# Substitutions in a minibinder against a ricin B lectin domain

The target is a ricin B lectin domain-containing protein from Actinomycetes, and the chain shown may be one domain of a larger protein.

Target sequence: MASVTMAAPAYAWVVVTKASIRVEKAPTNRCLRLDWKASLPHVETCDPGNPPLPMQWAVESALPDTGYPNVKIKSLYSGDCLTAVSATTAHMLGCDPSRNSRQVWALTGYPGGTEQFYNFGVHSCLDSGQATLLFHDSNGCNPANPYQGWYIVNLS

The site is mostly loops, with a few strand residues between them. It runs from a patch formed by target L63, N70, R99, V104 and F120, past the loop carrying T66, Y68 and P69, to a region around T108, Y110, Q116, Y118 and P143.

The starting binder has 89 residues and meets this surface mainly through helices 2 and 4.

Starting sequence: MIEEKAKEYEKELFEILERAKNGEDVQMELSRAFYEMTKDLIGSEELFERVAKRFLEKAKSLGVSEEDLGRFKKMVKFYLGHYKARKKR

The two are predicted to dock like this:
Amino acid sequence: MASVTMAAPAYAWVVVTKASIRVEKAPTNRCLRLDWKASLPHVETCDPGNPPLPMQWAVESALPDTGYPNVKIKSLYSGDCLTAVSATTAHMLGCDPSRNSRQVWALTGYPGGTEQFYNFGVHSCLDSGQATLLFHDSNGCNPANPYQGWYIVNLS
Amino acid sequence: MIEEKAKEYEKELFEILERAKNGEDVQMELSRAFYEMTKDLIGSEELFERVAKRFLEKAKSLGVSEEDLGRFKKMVKFYLGHYKARKKR
């Protein structure tokens, strides 16, 4: 049943093919990046001239017909997907083509505005003030909290 | 008309709830619907809240699980919060 066409879903429904993911909370020159030897994403000073591959991300539709706002966030360095491994911690794990809710994020984006990344699997938000990147609260994301705000900057 | 759009979203949400009652995972479908509602109903917070309230009432009346009902309440709260923040900008 599976075929070469099944193996090609990697980029069929891409929202942004190459992006940096920059913090809203000052200092604003910090970007989501992957360490070369770790599956642990973190925030580091951006490279404004030429972001290195570990700072480059593809924002892809989570499912064929439910793109925006439901996305997977794939590293262009490792090919892995941003994954909530607990309510407080995000890791990079292999992208799961199924409905793996720990790898699916709802965006709240506005053109020219900030985004929040809500994780369906653990109900946490990507938060630049957390050492392990996720903030969990019974009320979900706080739209007024700049630590939970991000810019997806198209690099294409 | 914005009122007509609200009725269309209500119908869509009720159809999604039937799928949830049948055991389907509908989180992504609901997220897309509420996201589009924050855009299409920007002119009337009252309509957004009415649709969201009727959605939750319908979910309860259909007998969706308490786990699903809890998730749906969190999703409504999430998108209502973003709706209100969008209006203030």
């Amino acid at each position: 049943m599976a075929s070469v066409t099944m193996a090609a879903p990697a980029y069929a429904w891409v929202v942004v093919t190459k992006a940096s993911i920059r913090v809203e909370k000052a200092p604003t020159n910090r970007c989501l990046r992957l360490d070369w030897k770790a599956s642990l994403p973190h925030v580091e000073t951006c490279d404004p001239g030429n972001p290195p591959l570990p700072m480059q991300w593809a924002v892809e539709s989570a499912l064929p017909d439910t793109g925006y706002p439901n996305v997977k966030i794939k590293s262009l360095y490792s090919g892995d997907c941003l994954t909530a491994v607990s309510a407080t911690t995000a890791h990079m794990l292999g992208c799961d083509p199924s409905r793996n809710s720990r790898q699916v994020w709802a965006l709240t984006g506005y053109p020219g505005g900030t985004e929040q990344f809500y994780n369906f699997g653990v109900h946490s938000c990507l938060d630049s003030g957390q050492a392990t990147l996720l903030f969990h609260d019974s009320n979900g994301c706080n739209p007024a909290n700049p630590y939970q705000g991000w810019y997806i900057v198209n690099l294409s | 008309m914005i009122e007509e759009k609200a009725k269309e979203y209500e119908k869509e949400l009720f159809e999604i709830l039937e799928r949830a009652k049948n055991g389907e995972d509908v989180q992504m479908e609901l997220s897309r619907a509420f996201y589009e509602m924050t855009k299409d109903l920007i002119g009337s917070e009252e309509l957004f809240e009415r649709v969201a309230k009727r959605f939750l009432e319908k979910a309860k009346s259909l007998g969706v699980s308490e786990e699903d009902l809890g998730r749906f309440k969190k999703m409504v709260k999430f998108y209502l919060g973003h709706y209100k923040a969008r209006k203030k900008r």

Every structure and binding outcome here is a prediction from a modeled interface, and none is measured. Each variant is built on and compared with the parent sequence, meaning the best design up to that point.

## Variant 1: F78I

Binder F78, in helix 4, packs against target T108, Y118 and C141. The substitution exchanges its ring for a smaller, branched hydrophobic side chain.

The predicted verdict on F78I is neutral, and the parent sequence stays. I78 reaches only T108. Elsewhere, binder M28 trades packing on target L63 and N70 for F120, and binder K77 stops packing on target N139. The ring's longer reach appears dispensable in this background.

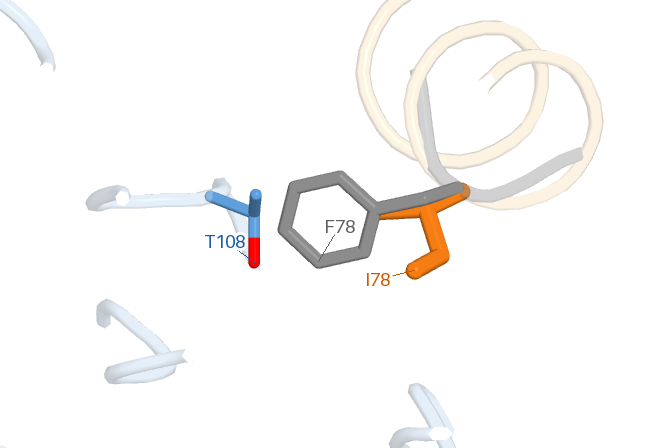
F78I beside target T108, with the old binder laid onto the new pose, the old side chain in gray, the new one in orange and target residues in blue. Only one of the repeated predictions is pictured each time, with dashes for its possible hydrogen bonds; the text goes by what most predictions agree on, which may be fewer bonds.

## Variant 2: Y35M

Binder Y35, in helix 2, rests on target P69. Methionine offers a flexible nonpolar chain in place of the ring.

The modeled interface with Y35M is likely about as good as the parent's, so Y35 remains. M35 keeps P69 and adds target Y68 and T108. An aromatic ring seems unnecessary here, but the broader packing brings no evident advantage.

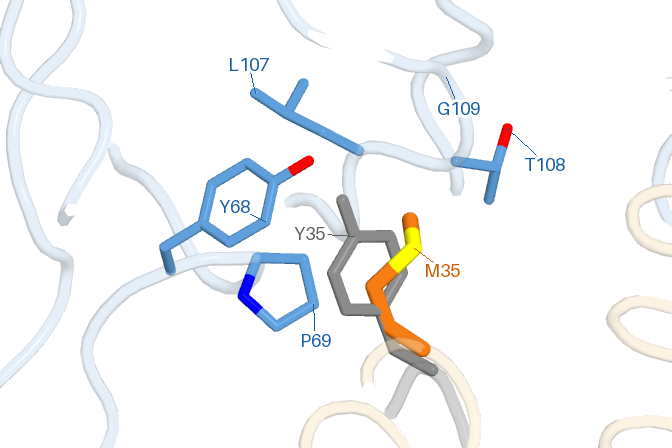
Y35M with target Y68, P69, L107, T108 and G109.

## Variant 3: V26I

Binder V26 lies in the loop before helix 2 and has no steady contact with the target. Isoleucine adds one carbon.

Predicted binding with V26I holds, and the substitution is not carried forward. I26 also stays clear of the target, while binder R32 moves from target P69 to T66. A conservative change outside the contact surface probably has little to act on.

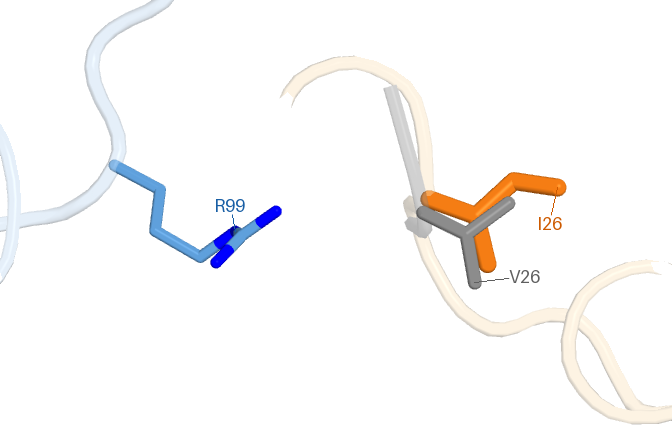
V26I near target R99.

## Variant 4: D25K

Binder D25, in the same loop, makes a backbone hydrogen bond to target R99. Lysine reverses its charge.

The computed verdict on D25K is a loss, and D25 stays. The variant has no reliable placement on the target, so its contacts cannot be read. Although the original bond involves the backbone, a positive side chain beside R99 plausibly repels the arginine.

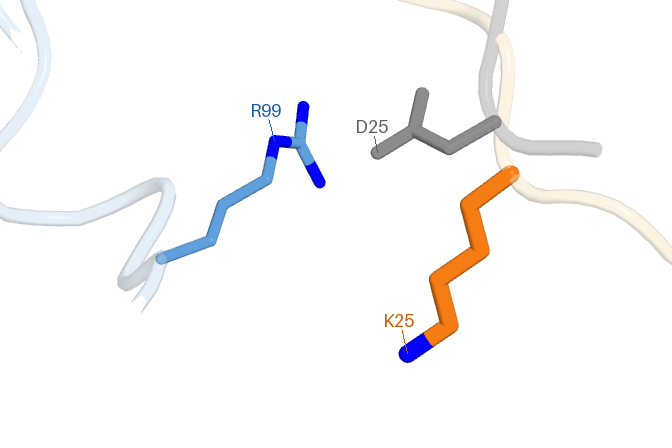
D25K and target R99.

## Variant 5: Q27D

Binder Q27, near the start of helix 2, packs on target F120. Aspartate is shorter and negatively charged.

The predicted interface with Q27D is likely on a par with the parent's, which is retained. D27 still touches F120. In helix 4, binder K74 picks up target H123 and binder K77 bonds to the backbone of target N139, while binder F78 loses target C141. The F120 contact does not seem to depend on glutamine's length or amide.

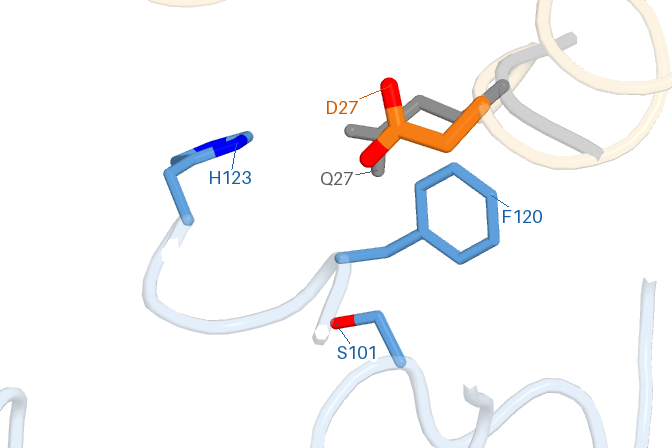
Q27D with target S101, F120 and H123.

## Variant 6: M28F/G81N/H82Q

Binder M28, in helix 2, packs on target L63, N70, R99 and V104 and has a backbone hydrogen bond to N70. In helix 4, G81 only grazes target P143. H82 packs on target T108, Q116 and P143, with a hydrogen bond to Q116 and a backbone one to Y110.

Predicted binding with M28F/G81N/H82Q improves, and this becomes the parent sequence. F28 keeps the bond to N70 and spreads across L63, T66, R99, S101, V104 and F120. N81 packs on P143, while Q82 packs on T108 and hydrogen-bonds to Y110. Binder K74 also gains target H123. A broad ring plausibly fills the largely hydrophobic patch better than methionine, but this variant cannot apportion credit among the three substitutions.

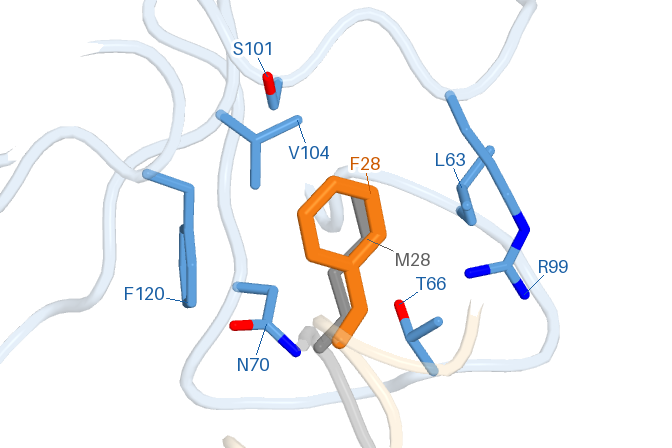
M28F among target L63, T66, N70, R99, S101, V104 and F120.

## Variant 7: T38V

Binder T38, in helix 2, makes no lasting contact with the target. Valine keeps its shape but replaces the hydroxyl with a methyl group.

T38V comes out as a predicted loss and is dropped. V38 does not engage the target either, so the contacts do not explain the result. The hydroxyl may help maintain the binder's local structure.

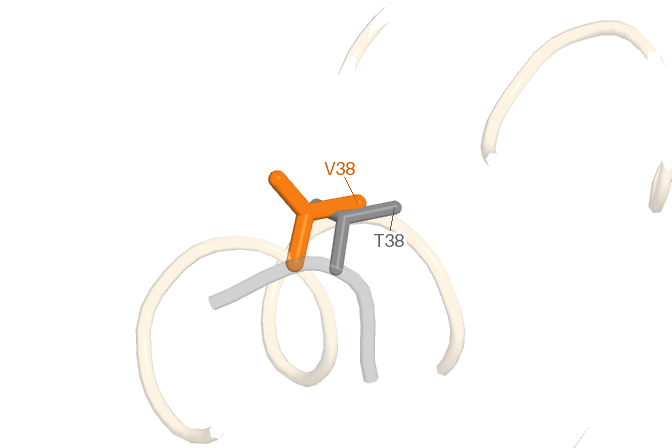
T38V, with no target residue close enough to be drawn.

## Variant 8: Y35N

In the current parent sequence, binder Y35 packs on both Y68 and P69 of the target. Asparagine is smaller and polar.

The modeled interface with Y35N is likely worse than the parent's, and Y35 stays. N35 retains P69 but loses Y68. In this background, the likely cost is packing given up with no new interaction to replace it.

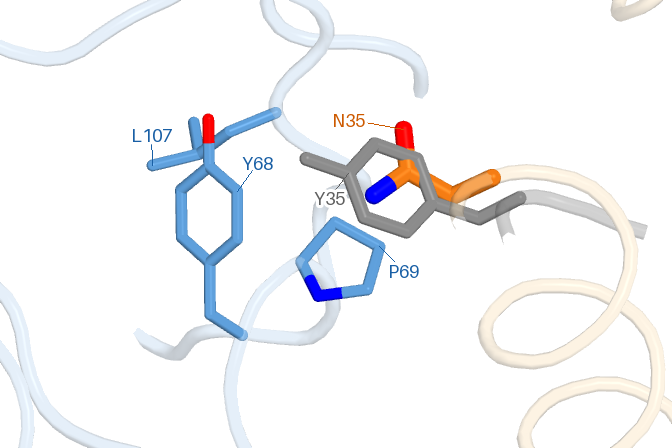
Y35N with target Y68, P69 and L107.

## Variant 9: R32F

Binder R32, in helix 2, packs on target T66 and hydrogen-bonds to its backbone. Phenylalanine is bulky, uncharged and without a side-chain donor.

Predicted binding with R32F worsens sharply, so R32 is kept. The model cannot settle on a bound arrangement. The exposed backbone of this target loop probably suits a long, flexible hydrogen-bond donor better than a rigid ring.

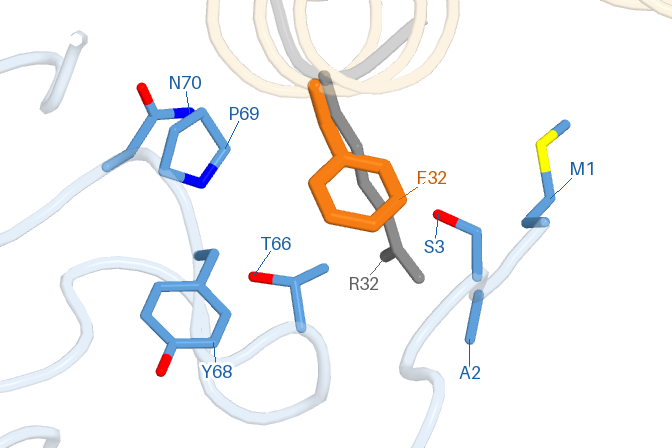
R32F with target residues including T66, Y68, P69 and N70.

## Variant 10: D25E/F28S/Q82Y

Binder D25 now packs on target R99, F28 covers the patch around target L63, V104 and F120, and Q82 contacts target T108 and Y110. The substitutions lengthen the acid, shrink the ring to a small polar group and add bulk at position 82.

The computed verdict on D25E/F28S/Q82Y is a large loss, and the parent sequence stands. No dependable pose emerges. Emptying the hydrophobic patch with serine is a plausible cause, although either of the other substitutions could contribute.

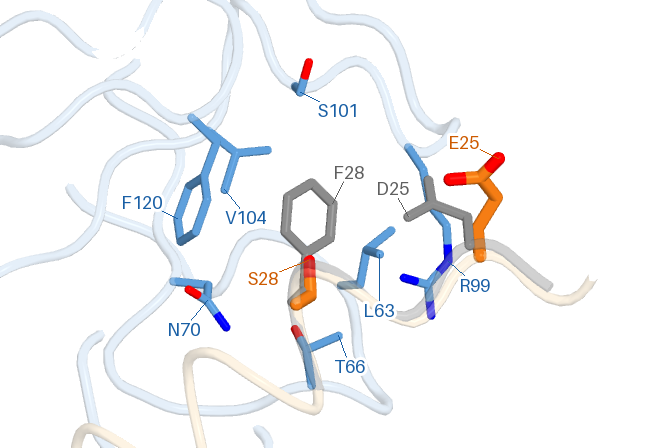
F28S and D25E laid onto the earlier design's pose, with target residues including L63, N70, R99, V104 and F120.

## Variant 11: E36M

Binder E36, in helix 2, has no consistent target contact. Methionine removes its negative charge and adds nonpolar surface.

The predicted interface with E36M is likely better than the parent's, and M36 joins the parent sequence. It makes no steady contact either, so direct packing does not account for the gain. Removing a charge near the interface, or stabilizing the helix, are possible reasons.

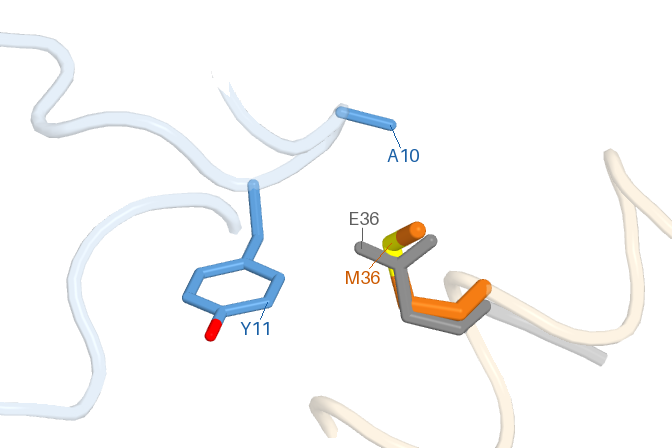
E36M near target A10 and Y11.

## Variant 12: T38V

This substitution returns with M36 now present. Binder T38 still has no steady contact with the target.

Predicted binding with T38V worsens greatly, and T38 remains. V38 stays off the target, but binder R86 loses a hydrogen bond to the backbone of target T108. Losses in two backgrounds suggest that threonine supports the binding geometry indirectly, though the mechanism is unclear.

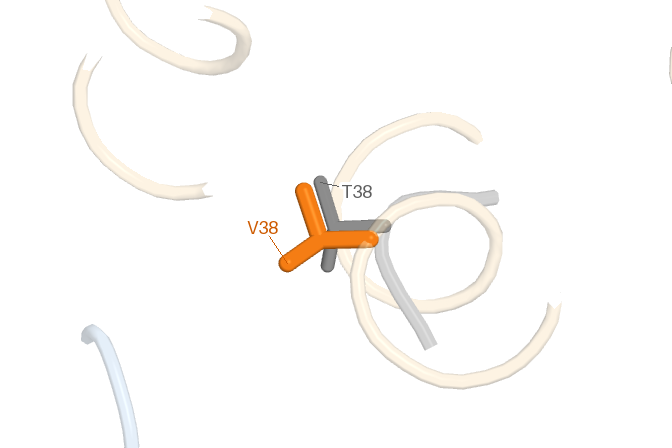
T38V in the M36 background, with no target residue near enough to be drawn.

## Variant 13: F28M

Binder F28 packs on target L63, R99, V104 and F120 and keeps its backbone bond to N70. This variant restores the starting methionine while leaving N81, Q82 and M36 in place.

F28M registers as a large predicted loss, so F28 stays. The variant yields no trustworthy pose. Because position 28 changes alone, this is evidence that the ring matters in the current design, probably by filling the patch more fully and rigidly. It leaves the contributions of N81 and Q82 unresolved.

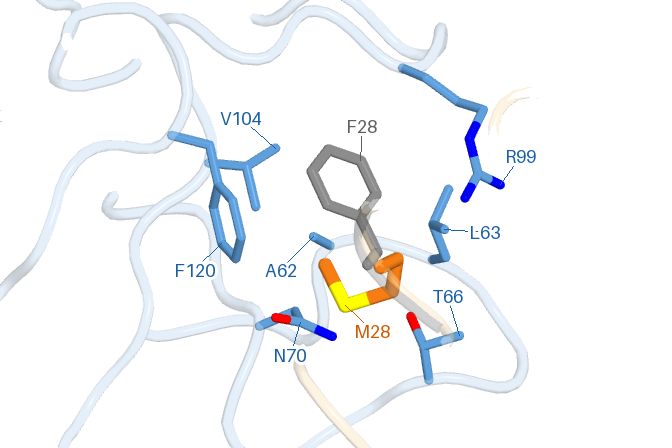
F28M laid onto the earlier design's pose, with target residues including L63, N70, R99, V104 and F120.

## Variant 14: E29I

Binder E29, in helix 2, forms a salt bridge with target R99. Isoleucine is uncharged and branched.

The modeled interface with E29I is likely far worse than the parent's, and E29 is retained. I29 has no stable contact, and the binder shifts. Binder D25, K74 and M75 lose their contacts with target R99, H123 and F120, respectively. Binder F34 and Y35 gain packing on target T108 and L107, and binder T38 bonds to the backbone of target G109. The salt bridge appears to anchor one end of helix 2, and the new contacts farther along do not compensate.

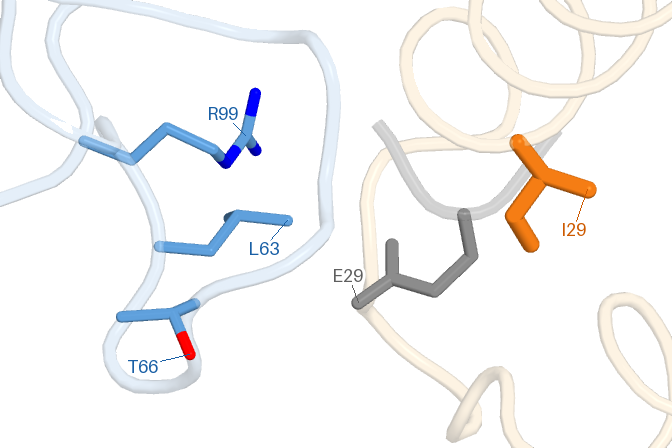
E29I with target L63, T66 and R99.

## Variant 15: Y35N

Binder Y35 still packs on target Y68 and P69. Asparagine is tried again, this time next to M36.

Predicted binding with Y35N improves, and the variant becomes the parent sequence. N35 keeps P69 and hydrogen-bonds to the backbone of target L107. Binder M36 now packs on Y68 and P69, and binder K39 reaches target P111. The hydrogen bond from binder S31 to target N70 is lost, as are the contacts of binder K74 and M75 with target H123 and F120.

The only sequence difference from variant 8 is M36. Methionine plausibly takes over the packing that tyrosine supplied, letting the smaller asparagine approach the target backbone without leaving Y68 uncovered.

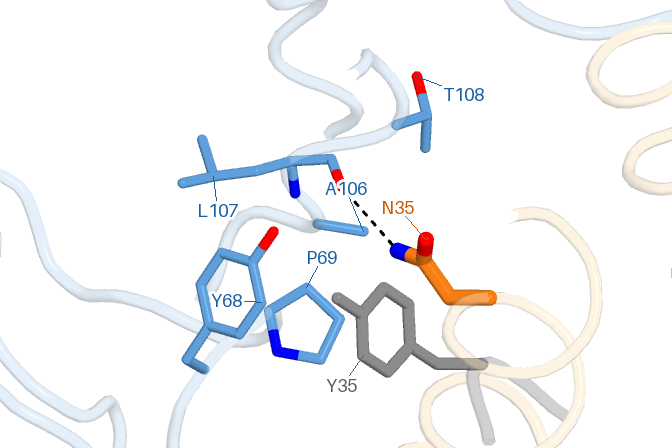
Y35N with target Y68, P69, A106, L107 and T108.

## The final design

The best design overall is variant 15, which carries M28F/Y35N/E36M/G81N/H82Q. It is predicted to bind far better than the starting sequence, and its interface is modeled with confidence.

Final sequence: MIEEKAKEYEKELFEILERAKNGEDVQFELSRAFNMMTKDLIGSEELFERVAKRFLEKAKSLGVSEEDLGRFKKMVKFYLNQYKARKKR

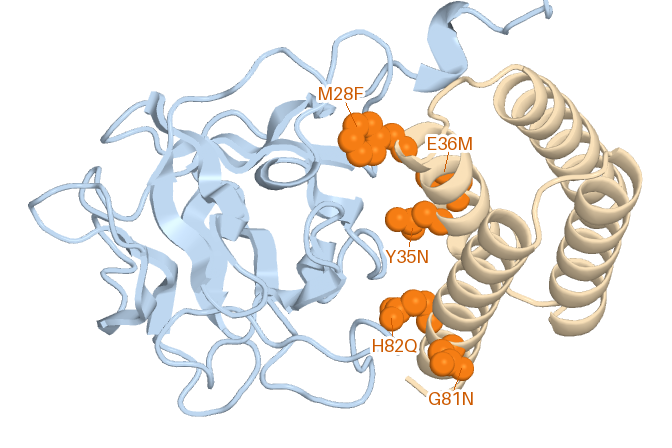
The whole final complex, with the target in pale blue, the binder in pale orange and the side chains that differ from the start as orange spheres.

## What this target wants from a binder

The predictions favor an aromatic ring at binder position 28, seated among target L63, V104 and F120, with acids at binder 25 and 29. In the final model, both acids form salt bridges with target R99, although E29 also lies near the like charge of target D65. Methionine at 28, lysine at 25 and isoleucine at 29 are all disfavored.

Along the rest of helix 2, the models favor hydrogen-bond donors facing the target backbone: binder R32 to target Y68, N35 to L107, and K39 to L107 and G109. Nonpolar M36 covers target Y68 and P69. N35 and M36 are best treated as a pair, since asparagine is a predicted loss beside E36. Phenylalanine at 32 is worth avoiding, as is valine at 38, even though T38 makes no steady contact.

Helix 4 and the binder's tail complete the interface. Binder F78 packs around target T108 and Y118, Q82 bonds to target Q116, R86 bonds to the backbone of target T108 and G109, and R89 pairs with target E24. The evidence for specific side chains is thinner here: the arginines are untested, Q82 is never changed alone, and isoleucine is tolerated at 78 in the starting background. Positions 26 and 27 also accept the one substitution tried at each. The predictions most clearly favor preserving the ring at 28, the acid at 29, the arginine at 32 and the threonine at 38.